Q: The target is a DUF4242 domain-containing protein: MGRYVIERELPGAGELDEQQLHDISARSNEVLAGMSHIEWVQSWVTDDKLYCVYDAANPEDIAEHARQGGFPCDRVSPVTGTISPETGR

The starting binder is a nanobody, numbered sequentially along its chain: DVQLVESGGGLVQPGGSLRLSCAASGFISLFAAEGWFRQAPGKEREFIGAILEITKVLYYADSEQGRFTISRDNSKNTLYLQMNSLRPEDTAVYYCAKQFAYSSRYYNPSYYDYWGQGTLVTVSS

Predicted starting complex, target first:
């Protein structure tokens, strides 16, 4: 299992309301229910882009999730390390 | 199966107006984008405009801003193109098209997964 950051261009994403965000999340969960070796960790919604974090056995499962769900999938970046305030102590 | 059917084409005089419809049926993606294109005889397919369904963000080709308006009726799953101040140069076959997943390359016909068969618009005296 590796961790990946996915960038999804979605103009106007920052204006989505609670119901729309629910529907997007529900669709993602629906697609994931038919998949194994992939796990959605969290997503951040910004003005025109989503930043999503997934754990997956391979990046092809991330692309397949996007293909099945109709999600934009503009960039998939493997996480090679993490830093935090604790790292600097 | 997604099917797209354009209608509303016909003969119209210069300066006239016409509204095209694109009825869609079949599976609907939350992140779909829909576009209008046209192709004049002997020319390449030209981008007119697009709408991202979920956020309703609109794009228009620079040359067509102000004369053409894209709108959508979600209850009928129908996309519209309102064309005003028509000119003979607007004579073309008009196509609607759909991206299953939004791409920032909405101006490029190669990035559309589904296409209608087109409706002919003729602008002539």
């Amino acid at each position: 299992m590796g961790r990946y950051v996915i960038e999804r261009e979605l103009p106007g994403a920052g204006e989505l309301d609670e119901q729309q965000l629910h529907d997007i999340s529900a669709r993602s969960n629906e697609v994931l229910a038919g998949m194994s070796h992939i796990e959605w960790v969290q997503s951040w919604v910004t003005d025109d882009k989503l930043y999503c974090v997934y754990d997956a056995a391979n990046p092809e499962d991330i692309a397949e999730h996007a293909r099945q769900g109709g999600f934009p999938c503009d960039r998939v970046s493997p996480v090679t390390g993490t830093i935090s305030p604790e790292t600097g102590r | 199966d997604v099917q797209l059917v354009e209608s509303g084409g016909g003969l119209v005089q210069p300066g006239g107006s016409l509204r095209l419809s694109c009825a869609a049926s079949g599976f609907i993606s939350l992140f779909a984008a829909e576009g209008w294109f046209r192709q004049a005889p002997g020319k390449e397919r030209e981008f007119i405009g697009a709408i991202l369904e979920i956020t309703k963000v609109l794009y228009y080709a620079d040359s067509e801003q102000g004369r053409f308006t894209i709108s959508r009726d979600n209850s009928k799953n129908t996309l519209y193109l309102q064309m005003n101040s028509l000119r003979p140069e607007d004579t073309a076959v008009y196509y609607c098209a759909k991206q299953f997943a939004y791409s920032s390359r909405y101006y490029n016909p190669s990035y559309y997964d589904y296409w209608g068969q087109g409706t002919l618009v003729t602008v002539s005296s």

A: Every structure and binding effect here is a computer prediction, not a measurement.

Q: What does F100M+N108R do to the binder in round 1?

A: Predicted binding is greatly reduced. The binder's Phe100, in CDR3, rests against target Gly70, while Asn108 makes no lasting contact. The variant cannot be placed reliably on the target. A flat ring may cover glycine's exposed backbone better than flexible methionine, though either edit could be responsible.

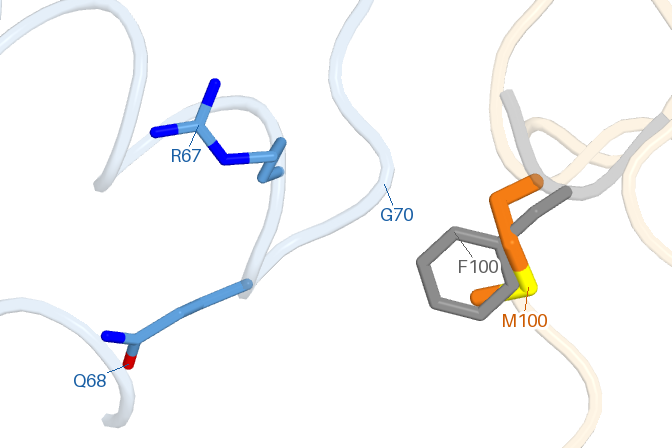
F100M beside target Arg67, Gln68 and Gly70, with the old side chain gray, the new one orange and target residues blue. These views use one predicted model apiece and draw its polar contacts as dashes; some don't hold up in repeat predictions, and the text doesn't count them.

Q: What about F27I+Y102R in round 2?

A: This is expected to be a much weaker binder. Its original Phe27 only grazes target Arg27, but Tyr102 lies against target Glu9 and Pro11. Arginine could in principle pair with that glutamate, yet no dependable binding arrangement emerges.

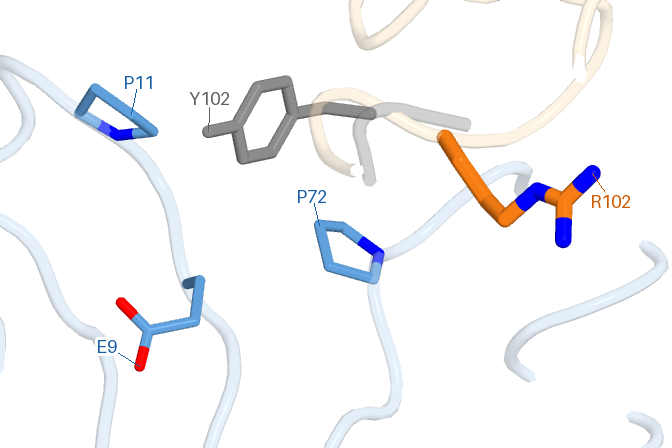
Y102R with target Glu9, Pro11 and Pro72.

Q: And I28Q+Q99L in round 3?

A: Predicted binding is essentially unchanged. Neither binder position, one in CDR1 and the other in CDR3, steadily touches the target before or after, which may explain the tolerance. The starting design remains the running best.

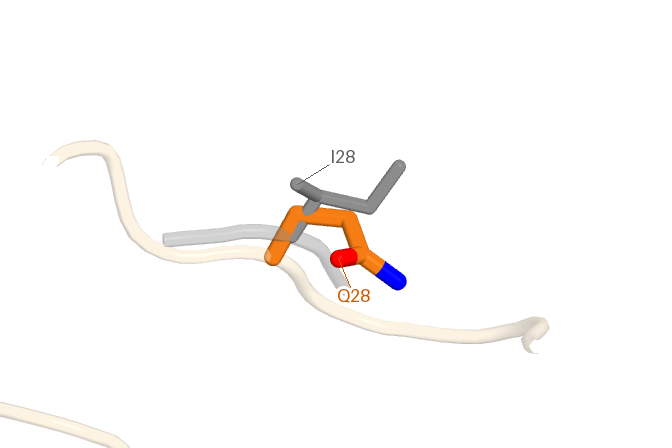
I28Q, with no target residue near enough to show.

Q: How does round 4, S29Q+Y102F, fare?

A: Predicted binding is far weaker. The binder's Ser29 merely brushes target Gly69 and Gly70, and Y102F removes only a hydroxyl from the ring beside target Glu9 and Pro11. Even so, the variant has no convincing placement. That hydroxyl may matter, but its effect cannot be separated from that of S29Q.

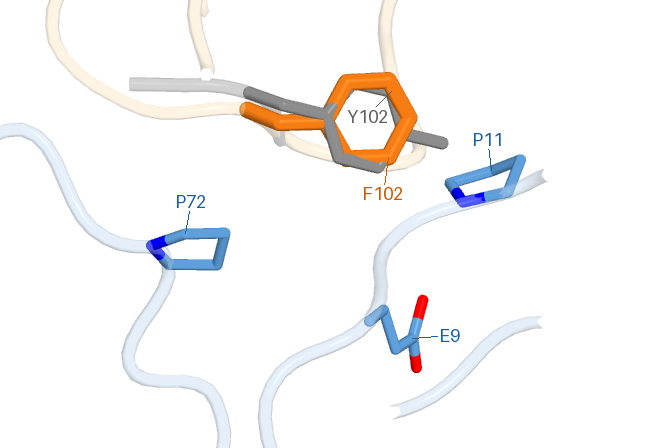
Y102F near target Glu9, Pro11 and Pro72.

Q: Round 5 brings I28E+S29Y. What happens?

A: Predicted binding is improved, making this the running best. In CDR1, Tyr29 settles against target Gly70, which serine hardly reached, while Glu28, like the isoleucine before it, has no steady contact here. An aromatic face covering glycine backbone is a plausible explanation, although the edits come together.

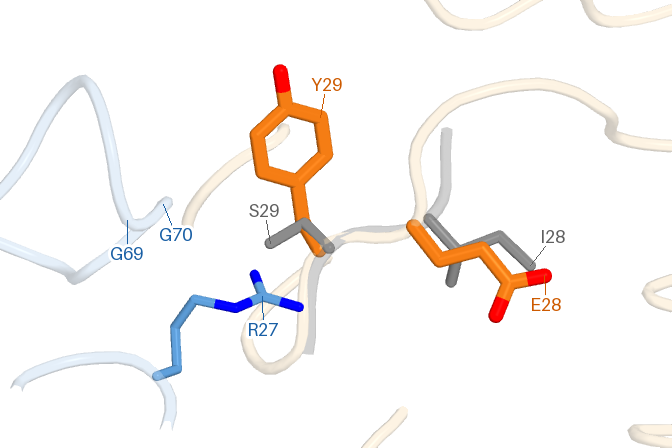
I28E+S29Y with target Arg27, Gly69 and Gly70.

Q: What follows from T55L+F100W in round 6?

A: Predicted binding is sharply reduced. The binder's Thr55, in CDR2, hydrogen-bonds to the backbone of target Pro11 and sits against Pro11 and Gly12. Leucine has no hydroxyl to offer, and tryptophan may be too bulky where binder Phe100 meets target Gly70. Either might explain why no reliable complex is modelled.

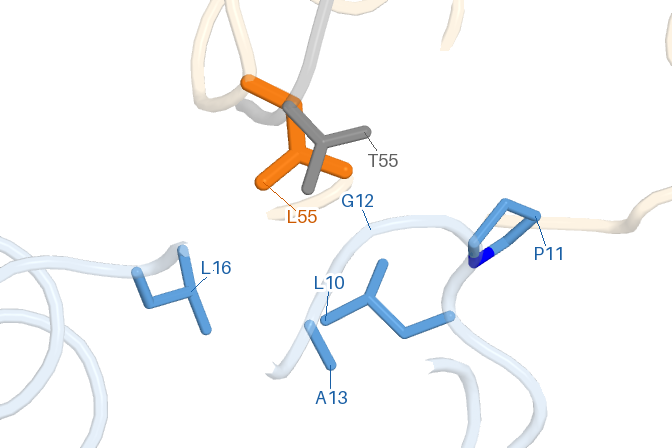
T55L among target Leu10, Pro11, Gly12, Ala13 and Leu16.

Q: And round 7, Y29E+T55S?

A: A much weaker binder is expected. Glutamate replaces the ring on target Gly70 with a charge, while serine keeps a hydroxyl but gives up threonine's methyl group near target Pro11 and Gly12. Both could cost packing, though the variant's placement is too uncertain to tell.

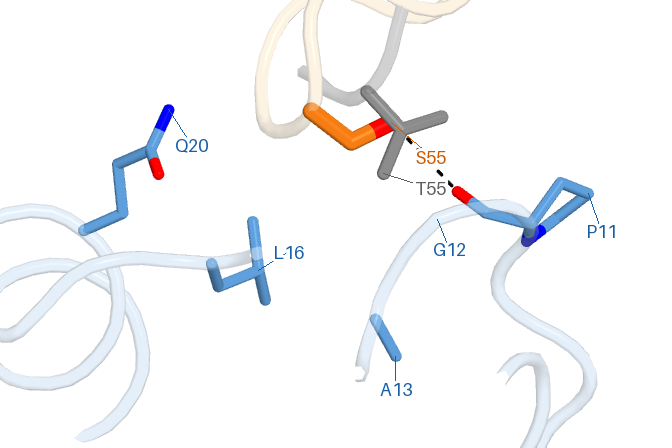
T55S among target Pro11, Gly12, Ala13, Leu16 and Gln20.

Q: What comes of A33V+V57I in round 8?

A: Predicted binding is stronger, and both edits join the running best. In CDR2, Ile57 leans on target Pro11 as valine did, while neighbouring Thr55 stops packing against that proline. Binder position 33, in CDR1, has no steady contact either way. The larger isoleucine may fit the proline better, but the contacts do not clearly explain the gain.

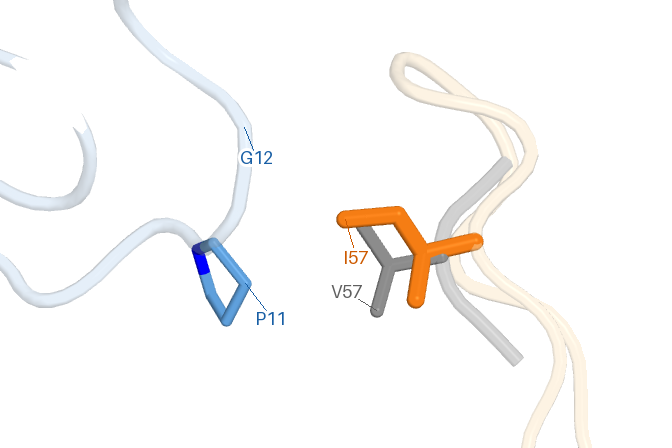
V57I beside target Pro11 and Gly12.

Q: How about L52Y+A101F in round 9?

A: Predicted binding is greatly reduced. In the running best, Leu52 of CDR2 meets target Leu10 and Pro11, and Ala101 of CDR3 nestles against target Gly70, Phe71 and Pro72. The variant finds no dependable fit, perhaps because one or both sites lack room for an aromatic ring.

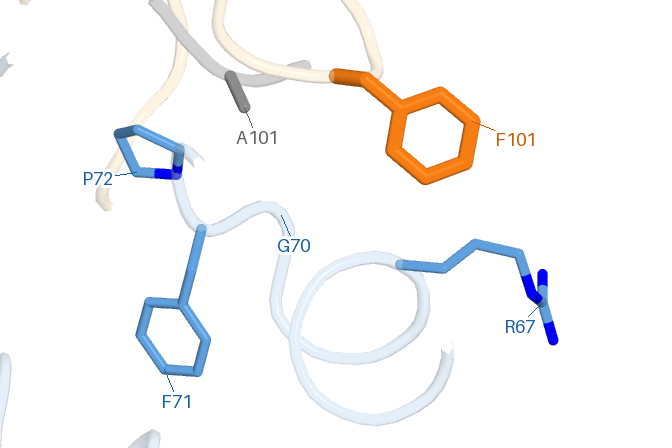
A101F with target Arg67, Gly70, Phe71 and Pro72.

Q: Round 10 is E28T+Y29S. What is the result?

A: This is expected to be a weaker binder. In the running best, the backbone of Glu28 now hydrogen-bonds to target Arg27, and Thr28 loses that bond. Ser29 still meets target Gly70, but has less surface to offer than tyrosine. Binder Leu30 also trades target Arg27 for Asp23, suggesting that CDR1 shifts.

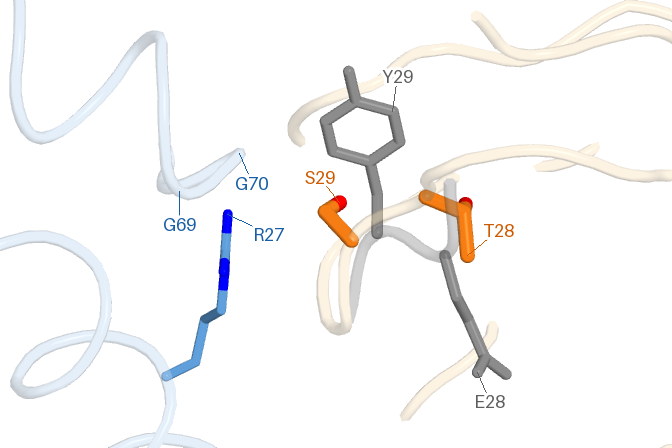
E28T+Y29S near target Arg27, Gly69 and Gly70.

Q: What does L52I+Y102T do in round 11?

A: Predicted binding is much weaker. The binder's Ile52 keeps target Pro11 but loses Leu10, and Thr102 touches target Pro72 instead of the Glu9, Leu10 and Pro11 that tyrosine covers. Binder Tyr29 and Ala101 also part from target Gly70 and Phe71, respectively. Altering the shapes that meet the Pro11 loop seems to unsettle the wider interface.

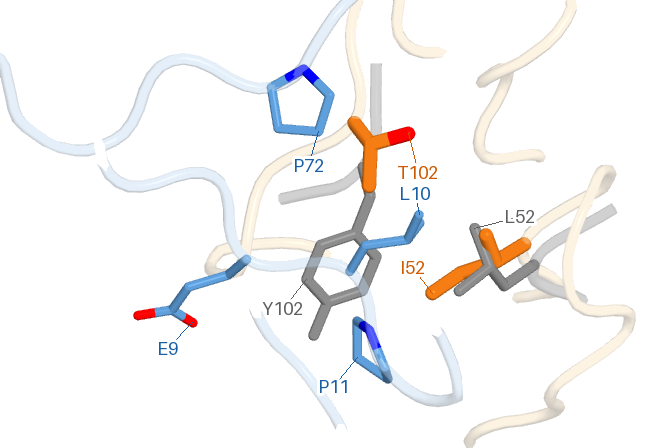
L52I+Y102T with target Glu9, Leu10, Pro11 and Pro72.

Q: And Y29S+I57V in round 12?

A: Predicted binding is heavily reduced. The binder's Ser29 only skims target Gly69 and Gly70. Val57 still meets target Pro11, and Thr55 regains its packing there, but Ala101 loses target Phe71 and Pro72, and Tyr102 loses target Leu10. Round 10 shares Y29S and suffers less, suggesting that Ile57 helps seat the binder.

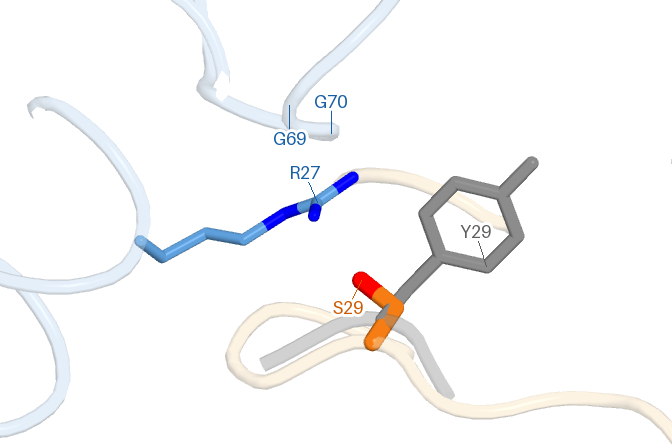
Y29S beside target Arg27, Gly69 and Gly70.

Q: Where does L30Y+E53V lead in round 13?

A: The variant is expected to be a stronger binder and becomes the running best. In CDR1, Leu30 touches Ile24 and Arg27 on a target helix; Tyr30 keeps both, adds target Asp23 and hydrogen-bonds to Arg27. A ring with a polar tip plausibly suits this partly greasy, partly charged surface. E53V, in CDR2, makes no steady contact before or after, though it could contribute indirectly. Meanwhile, binder Tyr29 gains target Gly69, and binder Phe100 leaves target Gly70.

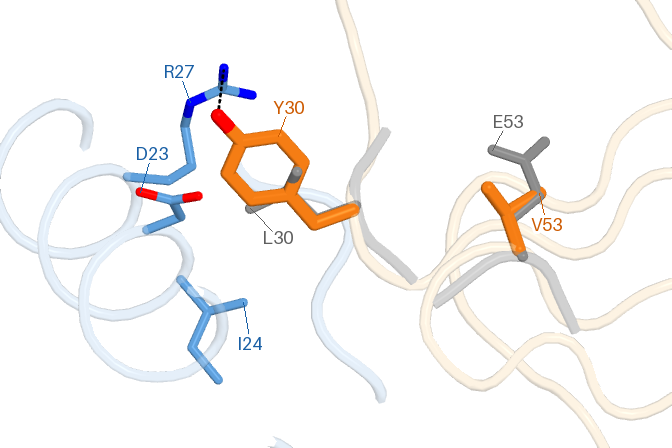
L30Y+E53V with target Asp23, Ile24 and Arg27.

Q: What about E28T+Y30L in round 14?

A: Predicted binding is reduced. The binder's Thr28 keeps the backbone hydrogen bond to target Arg27 this time. Leu30 touches the same helix residues as tyrosine but lacks its hydrogen bond, and Tyr29 slips off target Gly69. With Val53 still present, this supports a role for Tyr30 without isolating it.

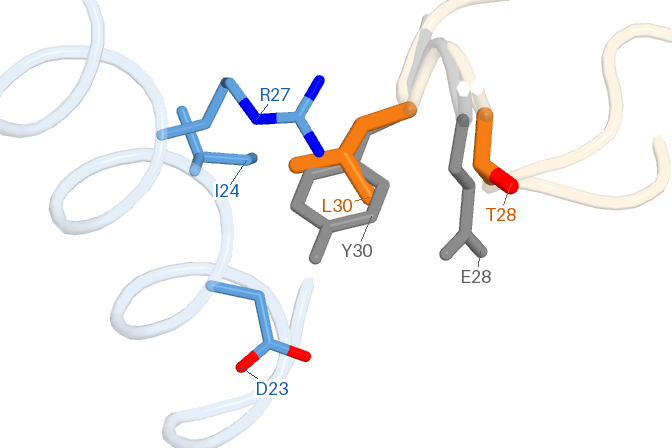
E28T+Y30L near target Asp23, Ile24 and Arg27.

Q: How does Y29L+Y102P turn out in round 15?

A: Predicted binding is far weaker. The binder gives up one ring on target Gly69 and Gly70 and another on target Glu9, Leu10 and Pro11, and no trustworthy arrangement remains. Proline also restricts the backbone and may distort CDR3.

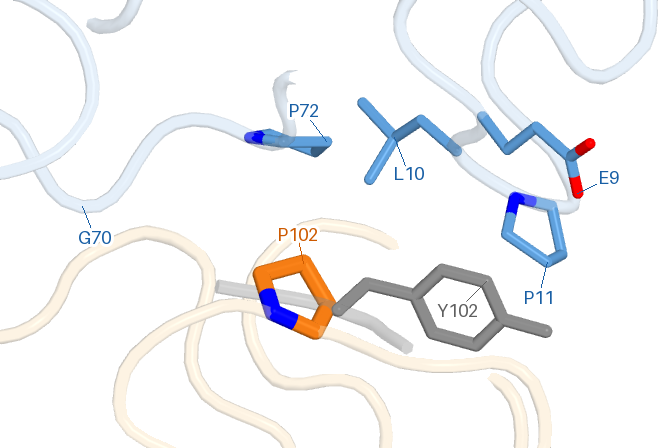
Y102P among target Glu9, Leu10, Pro11, Gly70 and Pro72.

Q: And round 16, Y30E+L52Y?

A: A far weaker binder is expected, with no well-defined placement. Glutamate removes the ring lying along the target helix and, although it could pair with target Arg27, may be repelled by Asp23. As in round 9, binder Tyr52 may crowd target Leu10 and Pro11.

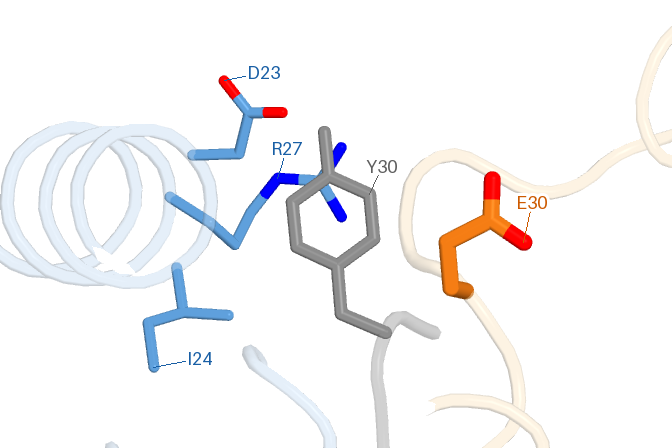
Y30E, overlaid on the earlier design's pose, with target Asp23, Ile24 and Arg27.

Q: What happens with Y30F+I54P in round 17?

A: Predicted binding is sharply reduced. The binder's Phe30 has no hydroxyl to offer target Arg27. In CDR2, Ile54 rests on target Leu16 and hydrogen-bonds through its backbone to target Gln20, and proline could disrupt both. The modelled complex is too uncertain to apportion the loss.

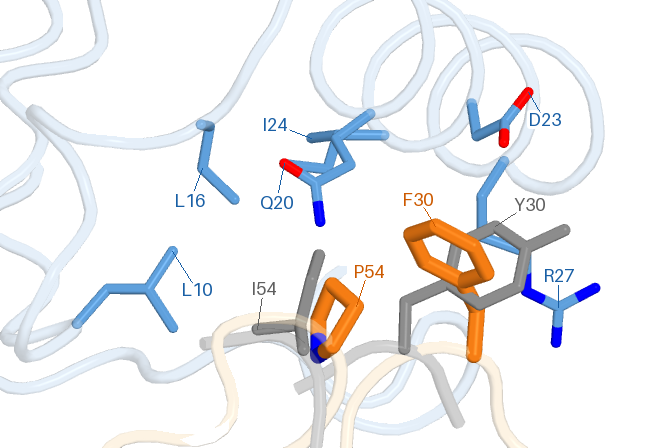
Y30F+I54P with target Leu10, Leu16, Gln20, Asp23, Ile24 and Arg27.

Q: What does Y30G+Y59V give in round 18?

A: Predicted binding is much weaker, and the variant cannot be positioned reliably. Glycine removes the side chain covering target Asp23, Ile24 and Arg27, whereas Tyr59, in CDR2, only grazes target Pro11. Y30G looks the likelier cause, though Y59V may contribute.

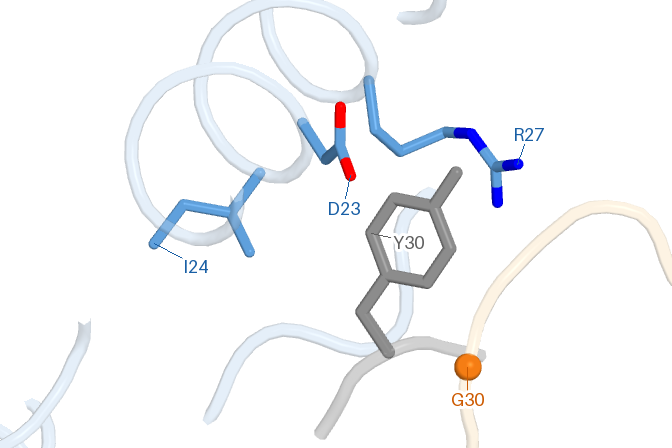
Y30G, superimposed on the earlier design's pose, beside target Asp23, Ile24 and Arg27.

Q: Which design is best overall?

A: The one from round 13, which carries I28E+S29Y+L30Y+A33V+E53V+V57I. Its predicted binding is far stronger than the starting design's, and its interface is modelled with confidence. Its sequence is: DVQLVESGGGLVQPGGSLRLSCAASGFEYYFAVEGWFRQAPGKEREFIGAILVITKILYYADSEQGRFTISRDNSKNTLYLQMNSLRPEDTAVYYCAKQFAYSSRYYNPSYYDYWGQGTLVTVSS

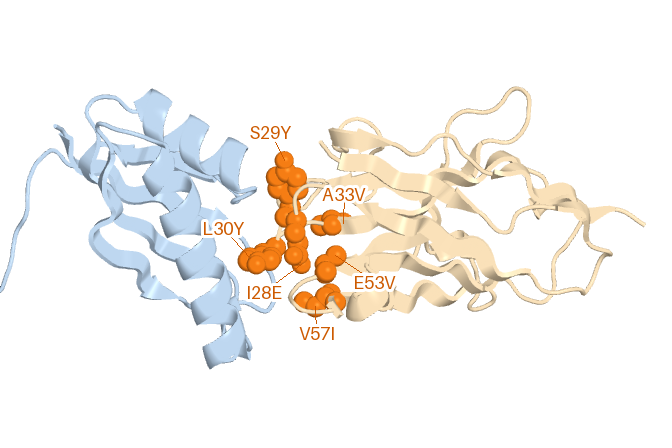
The whole final complex, with the target pale blue, the binder pale orange and side chains that differ from the start as orange spheres.

Q: What does this target want from a binder?

A: The predictions favor an aromatic CDR1. Tyr29 covers target Gly69 and Gly70, Tyr30 combines packing and a hydrogen bond on the helix bearing target Arg27, and Phe27 and the Glu28 backbone also engage that arginine. Binder Phe31, never edited, sits among target Leu10, Ile24, Phe71 and Pro72.

Around the target's Pro11 loop, they favor aliphatic side chains at binder Leu52, Ile54 and Ile57, a small hydrogen-bonding one at Thr55, and tyrosine at 102. Binder Ala101 appears best kept small against target Gly70, Phe71 and Pro72.

Because the edits all come in pairs, these preferences are inferences. With that limit, the predictions argue against replacing binder Tyr102 or Thr55, shrinking or charging positions 29 and 30, putting large rings at 52 or 101, and introducing proline at 54. Even Phe100, which loses its contact along the way, is safer kept, since both variants replacing it are expected to bind far more weakly.